Biochemist: This site on a bacterial Dabb family protein mixes small hydrophobic side chains with charges of both signs. How can a minibinder cover the greasy patch and still satisfy the charges? Here are the sequences.

Target: MLAEIGRSRITARADPLGSPAMVRHILLLQQRPDATAEEIDACRDGLASLVGPIPGLLDCHWGANVAPVERRDGFTHGFSMDFTDRASLEAYGPHPQHRVVAAKVRATFERVVVFDFEL

Starting binder: NLTEEELEEFKEELSRKFRKLYIKMANIYVAVVKRGSATEEEKERFRELLSKGEETLEKLYVKFPEVRDDVEEGRELLEEMRKHVLQ

Computed backbone of the complex, before any changes:
């Protein structure tokens, strides 16, 4: 369980000096069967705590999946984060505080899907 | 002499042990960061968990060359948590 979820290679194509578009970073998460509500809530709180210390991370929204069960594909939770630009998202990946929280998420959730898009 | 299967089982056991220790340490870390300070009880519990986590990572490092990069990453994560909880 030492692999990092947030270690995806996001290659920003662009006008680095222009910093043109905000990026929405979305994760879908499937909890481990033995994950407790306390452990899951700690992931929510840990992710929220990154807003402030990490430059360009604007907000974080977390929730349990409320879709009909047959549409969930087993995902139990998810979150989104908005970043000022691609460069901010790229800097977020290696940020030490993010790495600690990301490892907790990977320890608590057994399956993760990432979807990033420009706004 | 352990078979390849017995060695793989031992590696998985150590990895599972570390995962459980990590979750407990990270729970303390998140509470401390959210509150902005650690209680003495949290520091004492964190020290105990950290010692066990470091020992578990060392066993993985010594015995299983293929996971050494992962172990070093784990050590970096423990150090980051230690800075916030104990300092």
């Amino acid at each position: 369980m030492l692999a990092e979820i947030g270690r995806s290679r996001i290659t920003a194509r662009a006008d680095p000096l222009g910093s043109p578009a905000m990026v929405r970073h979305i994760l879908l998460l499937q909890q481990r069967p033995d994950a407790t509500a306390e452990e899951i809530d700690a992931c929510r709180d840990g992710l929220a705590s990154l807003v402030g210390p990490i430059p360009g991370l604007l907000d974080c929204h977390w929730g349990a999946n409320v879709a009909p069960v047959e549409r969930r594909d087993g995902f139990t939770h998810g979150f989104s984060m908005d970043f000022t630009d691609r460069a901010s998202l790229e800097a977020y990946g290696p940020h030490p505080q993010h790495r600690v929280v990301a490892a907790k998420v990977r320890a608590t959730f057994e399956r993760v899907v990432v979807f990033d898009f420009e706004l | 002499n352990l078979t390849e299967e017995e060695l793989e089982e031992f590696k998985e056991e150590l990895s599972r042990k570390f995962r459980k220790l990590y979750i407990k340490m990270a729970n303390i870390y998140v509470a401390v960061v959210k509150r902005g300070s650690a209680t003495e009880e949290e520091k004492e519990r964190f020290r105990e968990l950290l010692s066990k986590g470091e020992e578990t990572l060392e066993k993985l490092y010594v015995k299983f060359p293929e996971v050494r990069d992962d172990v070093e990453e784990g050590r970096e994560l423990l150090e980051e948590m230690r800075k916030h909880v104990l300092q």

Structural biologist: It approaches with helices 1 and 3, and every mutation is in the binder. All structures and binding changes here are computed predictions, not observations.

Biochemist: What does p.Tyr22Ser with p.Glu73Lys do?

Structural biologist: The pair is predicted to be severely damaging, leaving no reliable complex. In helix 1, Tyr22 hydrogen-bonds to the target's Val100 backbone and lies against Ala103 and Lys104, probably beyond serine's reach. In helix 3, Glu73 loses the charge that pairs with target Arg99. Either could be responsible.

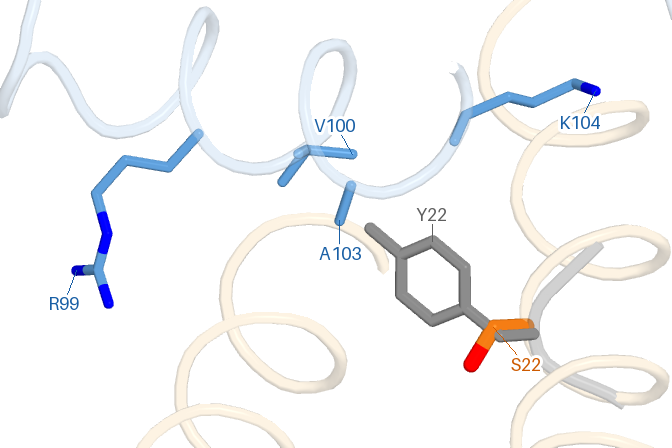
Mutation p.Tyr22Ser overlaid on the baseline pose near target Val100, Ala103 and Lys104, with the old side chain gray, the new orange and target residues blue. These views use one predicted model apiece and draw its polar contacts as dashes; a bond that most other predictions lack is treated as absent in the text.

Biochemist: And p.Ile23Glu with p.Glu73Phe?

Structural biologist: That candidate is far inferior by the score, its placement uncertain. Ile23, in helix 1, touches target Glu39 and Ala107, so glutamate could bring like charges together. Phenylalanine also cannot keep Glu73's salt bridge.

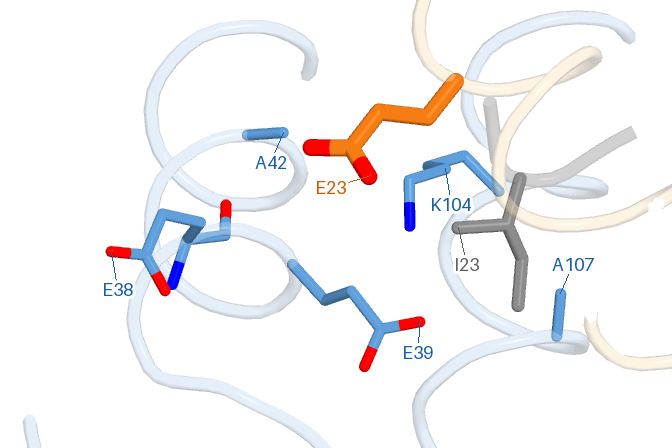
Mutation p.Ile23Glu with target Glu39 and Ala107.

Biochemist: What about p.Arg19Gly alone?

Structural biologist: The calculation strongly disfavors it and finds no convincing arrangement. Arg19, in helix 1, rests against target Arg32 and Ala107, despite sharing Arg32's charge. Glycine removes that contact surface and may loosen the helix.

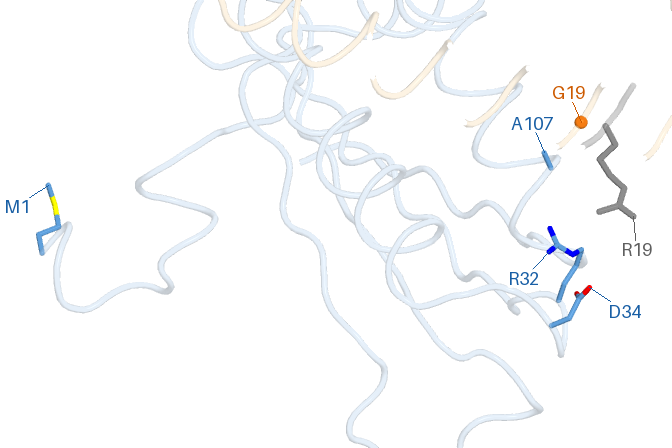
Mutation p.Arg19Gly with target Arg32 and Ala107.

Biochemist: How does p.Leu77Ala fare?

Structural biologist: It is expected to hurt badly, and docking becomes doubtful. Leu77 extends from helix 3 to target Arg99 and Val100. A methyl group presumably leaves that space underfilled.

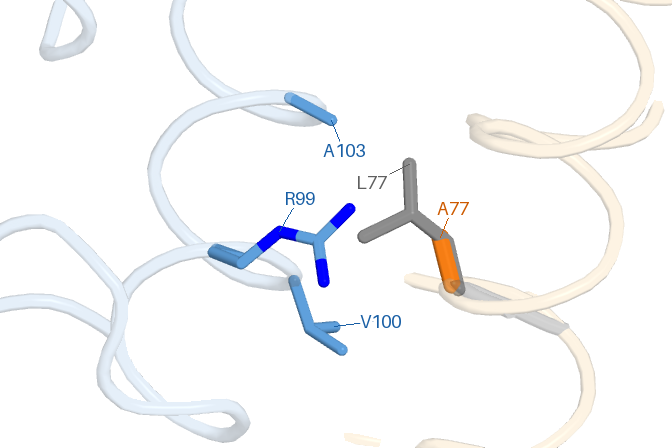
Mutation p.Leu77Ala overlaid on the baseline pose near target Arg99 and Val100.

Biochemist: And p.Tyr29Gln?

Structural biologist: It is far inferior by the score, without a dependable structure. Tyr29, in helix 1, covers target Val100, and a flexible polar amide is probably a poor substitute for its ring.

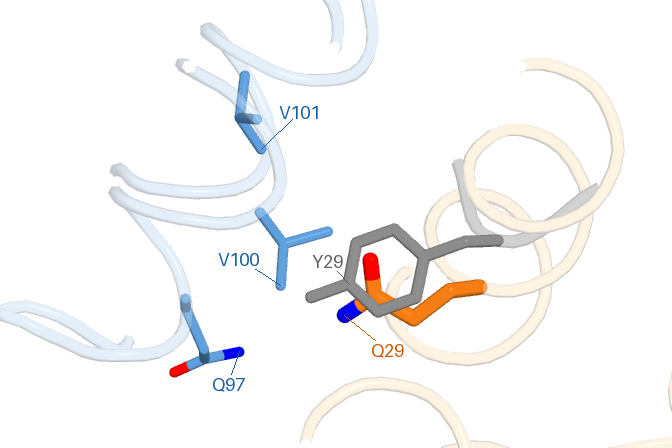
Mutation p.Tyr29Gln with target Gln97, Val100 and Val101.

Biochemist: Suppose we combine p.Tyr22Trp and p.Glu80Met.

Structural biologist: Together they are predicted to be very damaging, with the binder's position unresolved. Tryptophan adds bulk and lacks Tyr22's hydroxyl. Methionine removes a charge from helix 3, where Glu80 meets target Pro96 and Val100. Their effects cannot be separated.

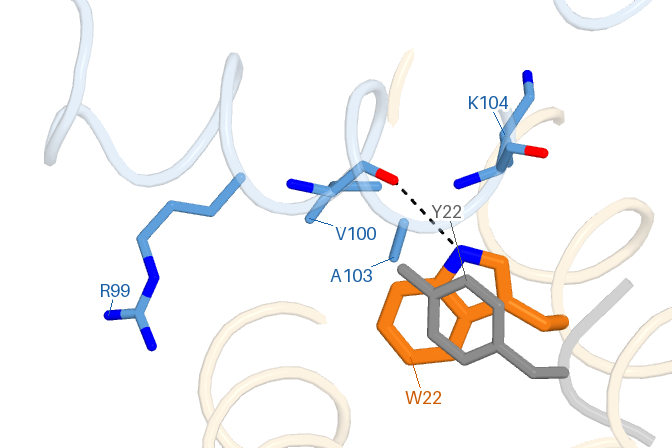
Mutation p.Tyr22Trp with target Val100, Ala103 and Lys104.

Biochemist: What of p.Arg19Ile with p.Lys34Tyr?

Structural biologist: These are heavily disfavored by the calculation. Ile19 only grazes target Ala107 and gives up Arg32. In helix 1, Lys34's salt bridge to target Asp45 becomes a glancing contact between Tyr34 and target Ser49. Both losses may contribute.

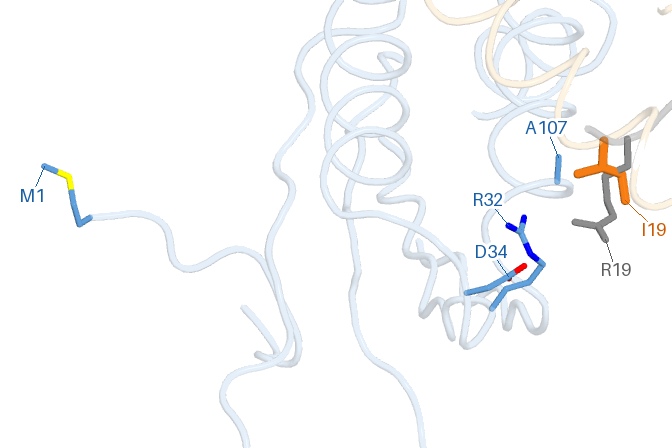
Mutation p.Arg19Ile with target Arg32 and Ala107.

Biochemist: And p.Arg45Lys with p.Glu73Lys?

Structural biologist: This candidate is superior by the score and becomes the baseline. Binder position 45, in helix 2, has no persistent target contact before or after. Lys73 has none either, giving up the Arg99 salt bridge but also escaping the like charge of target Glu4. Elsewhere, binder Lys20 gains a hydrogen bond to the target's Asp34 backbone and a salt bridge to Glu39, while binder Val30 leaves target Asp45. The binder may settle differently, though neither mutation can take sole credit. This also casts suspicion on serine in the earlier p.Tyr22Ser pairing.

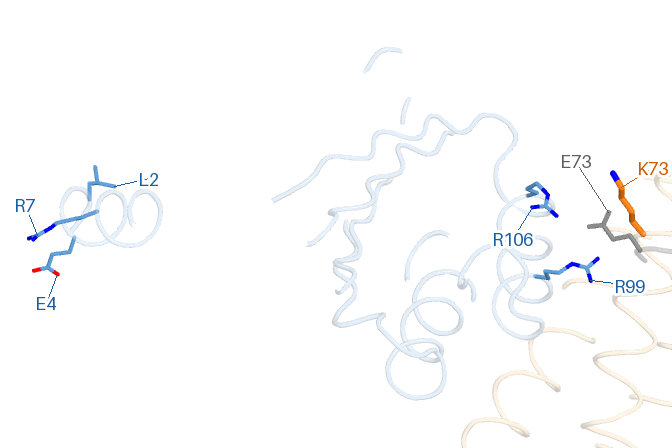
Mutation p.Glu73Lys with target Glu4 and Arg99.

Biochemist: On that baseline, what do p.Arg19Trp and p.Met81Leu do?

Structural biologist: They are expected to hurt greatly, and no trustworthy complex emerges. Tryptophan puts a broad, rigid ring where Arg19 meets target Arg32 and Ala107. Leucine shortens and branches Met81, which reaches from helix 3 to target Val100. Either might spoil the fit.

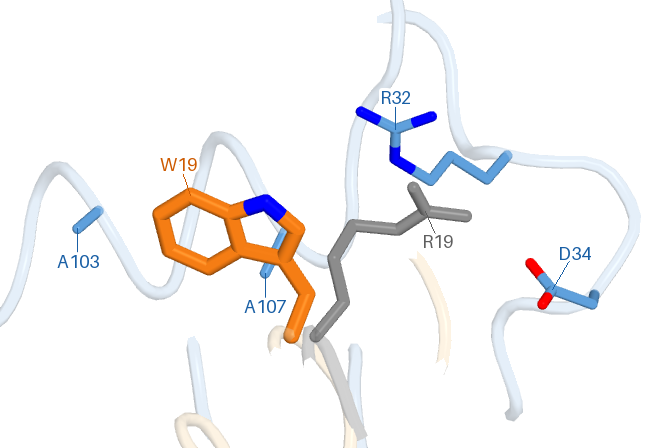
Mutation p.Arg19Trp overlaid on the baseline pose near target Arg32 and Ala107.

Biochemist: How about p.Arg19Lys?

Structural biologist: Even this is predicted to be highly damaging, with uncertain docking. Lysine keeps the charge, so charge alone seems insufficient. Arginine's length and flat guanidinium, which can stack against another arginine, may suit target Arg32, consistent with every replacement here.

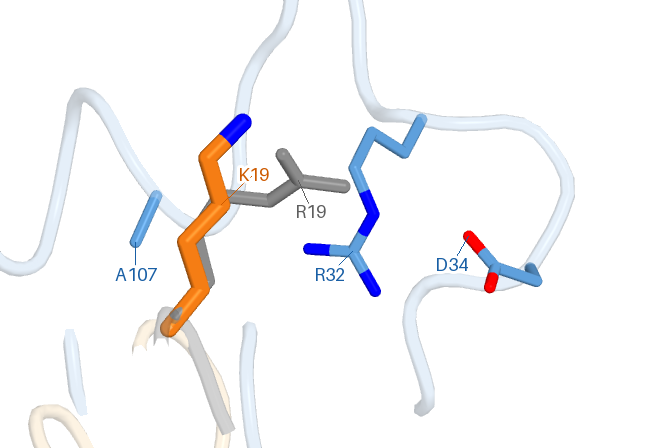
Mutation p.Arg19Lys with target Arg32, Asp34 and Ala107.

Biochemist: And p.Glu76Gln?

Structural biologist: The calculation strongly disfavors it and cannot place the binder securely. Glu76, in helix 3, forms a salt bridge with target Arg99. Glutamine has a similar shape but no charge, suggesting that the ion pair matters, perhaps especially with Glu73 gone.

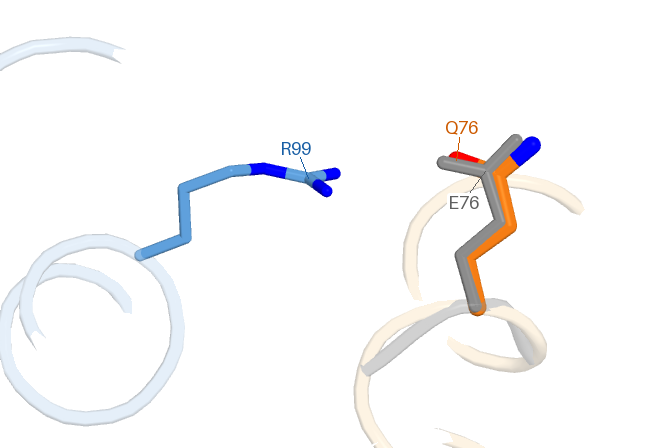
Mutation p.Glu76Gln overlaid on the baseline pose near target Arg99.

Biochemist: What happens with p.Ala26Glu?

Structural biologist: It proves far inferior by the score, with no settled arrangement. Ala26, in helix 1, sits against target Lys104. Glutamate might seem a natural partner for lysine, but there is probably too little room.

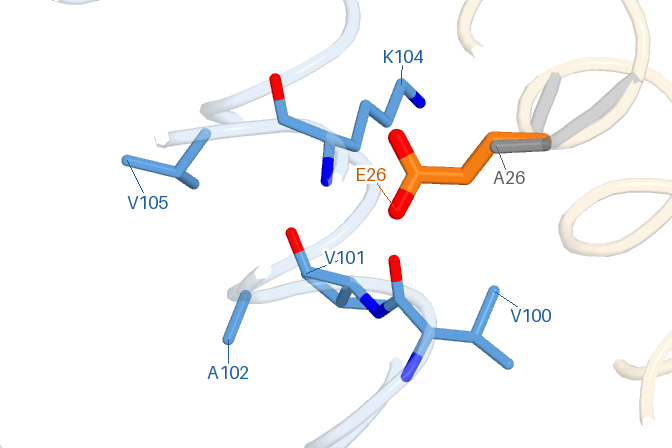
Mutation p.Ala26Glu overlaid on the baseline pose near target Val101 and Lys104.

Biochemist: And p.Met81Tyr?

Structural biologist: That is expected to hurt severely, leaving the complex in doubt. Flexible methionine can mold itself against target Val100, which a rigid ring, and possibly the earlier branched leucine, may not manage.

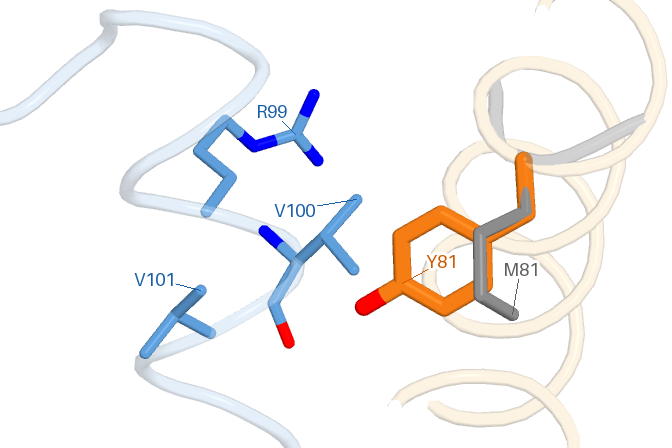
Mutation p.Met81Tyr overlaid on the baseline pose near target Val100.

Biochemist: What about p.Tyr22Phe with p.Leu77Phe?

Structural biologist: The combination is strongly disfavored by the calculation, and its geometry is unreliable. Phe22 lacks the hydroxyl that likely bonds to the target's Val100 backbone, while Phe77 may crowd target Arg99 and Val100. Neither effect is isolated.

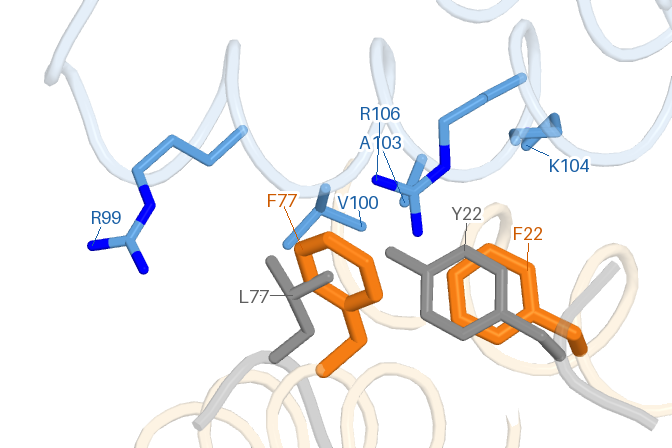
Mutations p.Tyr22Phe and p.Leu77Phe with target Arg99, Val100, Ala103 and Lys104.

Biochemist: How does p.Leu77Glu compare?

Structural biologist: It is predicted to be very damaging, without a credible placement. Glutamate could in principle pair with target Arg99, but Leu77 also covers Val100, where burying a carboxylate would probably be costly.

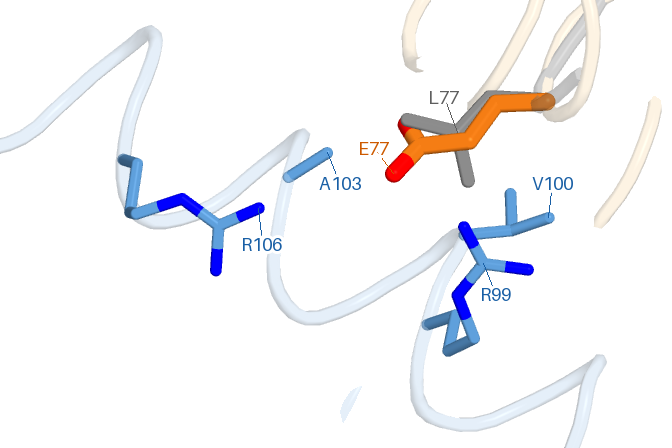
Mutation p.Leu77Glu overlaid on the baseline pose near target Arg99 and Val100.

Biochemist: And p.Asn27Tyr with p.Leu77Tyr?

Structural biologist: This pair is far inferior by the score, and docking is again uncertain. It replaces the helix 1 amide that hydrogen-bonds to target Lys104 and puts another ring at binder position 77. The blame is unresolved, but all the variants at 77 fit a need for a medium-sized aliphatic side chain.

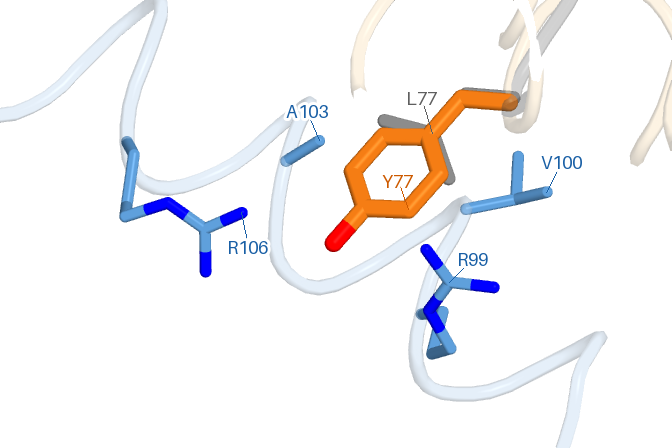
Mutation p.Leu77Tyr overlaid on the baseline pose near target Arg99 and Val100.

Biochemist: What does p.Val30Leu do?

Structural biologist: It is predicted to be advantageous and is carried forward. Val30, in helix 1, touches target Gly46, whereas Leu30 reaches target Val101. The longer side chain plausibly buries more hydrophobic surface, and leucine generally suits helices better than valine.

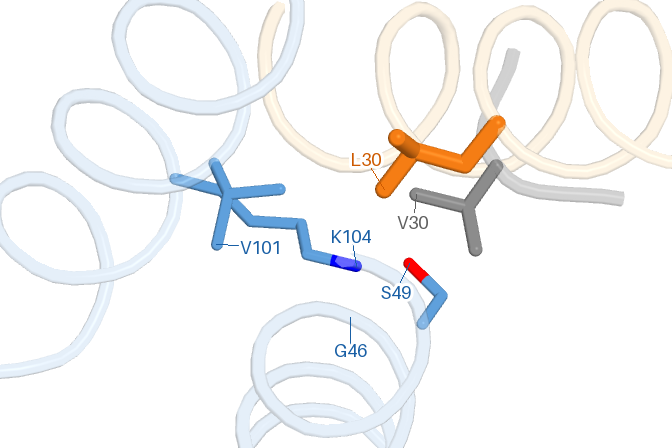
Mutation p.Val30Leu with target Gly46 and Val101.

Biochemist: Which design comes out best overall?

Structural biologist: The one carrying p.Val30Leu, p.Arg45Lys and p.Glu73Lys. It is far superior to the start by the score, and its interface is modelled with confidence.

Final binder: NLTEEELEEFKEELSRKFRKLYIKMANIYLAVVKRGSATEEEKEKFRELLSKGEETLEKLYVKFPEVRDDVEKGRELLEEMRKHVLQ

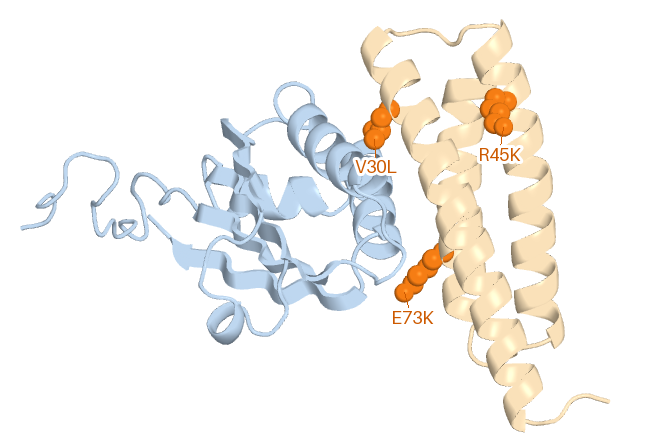
The whole final complex, with the target pale blue, the binder pale orange and side chains that differ from the start as orange spheres.

Biochemist: So what does this target want from a binder?

Structural biologist: The predictions favor a close hydrophobic fit around target Val100 and Val101, supplied by the binder's aromatic Tyr29, flexible Met81 and aliphatic Leu77 and Leu30. Against target Lys104, they favor a small residue like Ala26. Around that core, they favor Arg19 beside target Arg32, acidic Glu76 opposite target Arg99, and Lys20 reaching target Asp34 and Glu39, although Lys20 itself is never varied. Binder Tyr22 and Asn27 add hydrogen bonds and Ile23 adds nonpolar contact, but the evidence for them comes only from paired mutations.

Avoid shrinking or charging Leu77, putting glutamine at 29 or glutamate at 26, and introducing rings at 77 or 81. The salt bridge from position 73 appears dispensable, yet even conservative substitutions at Arg19 and Glu76 are expected to hurt badly.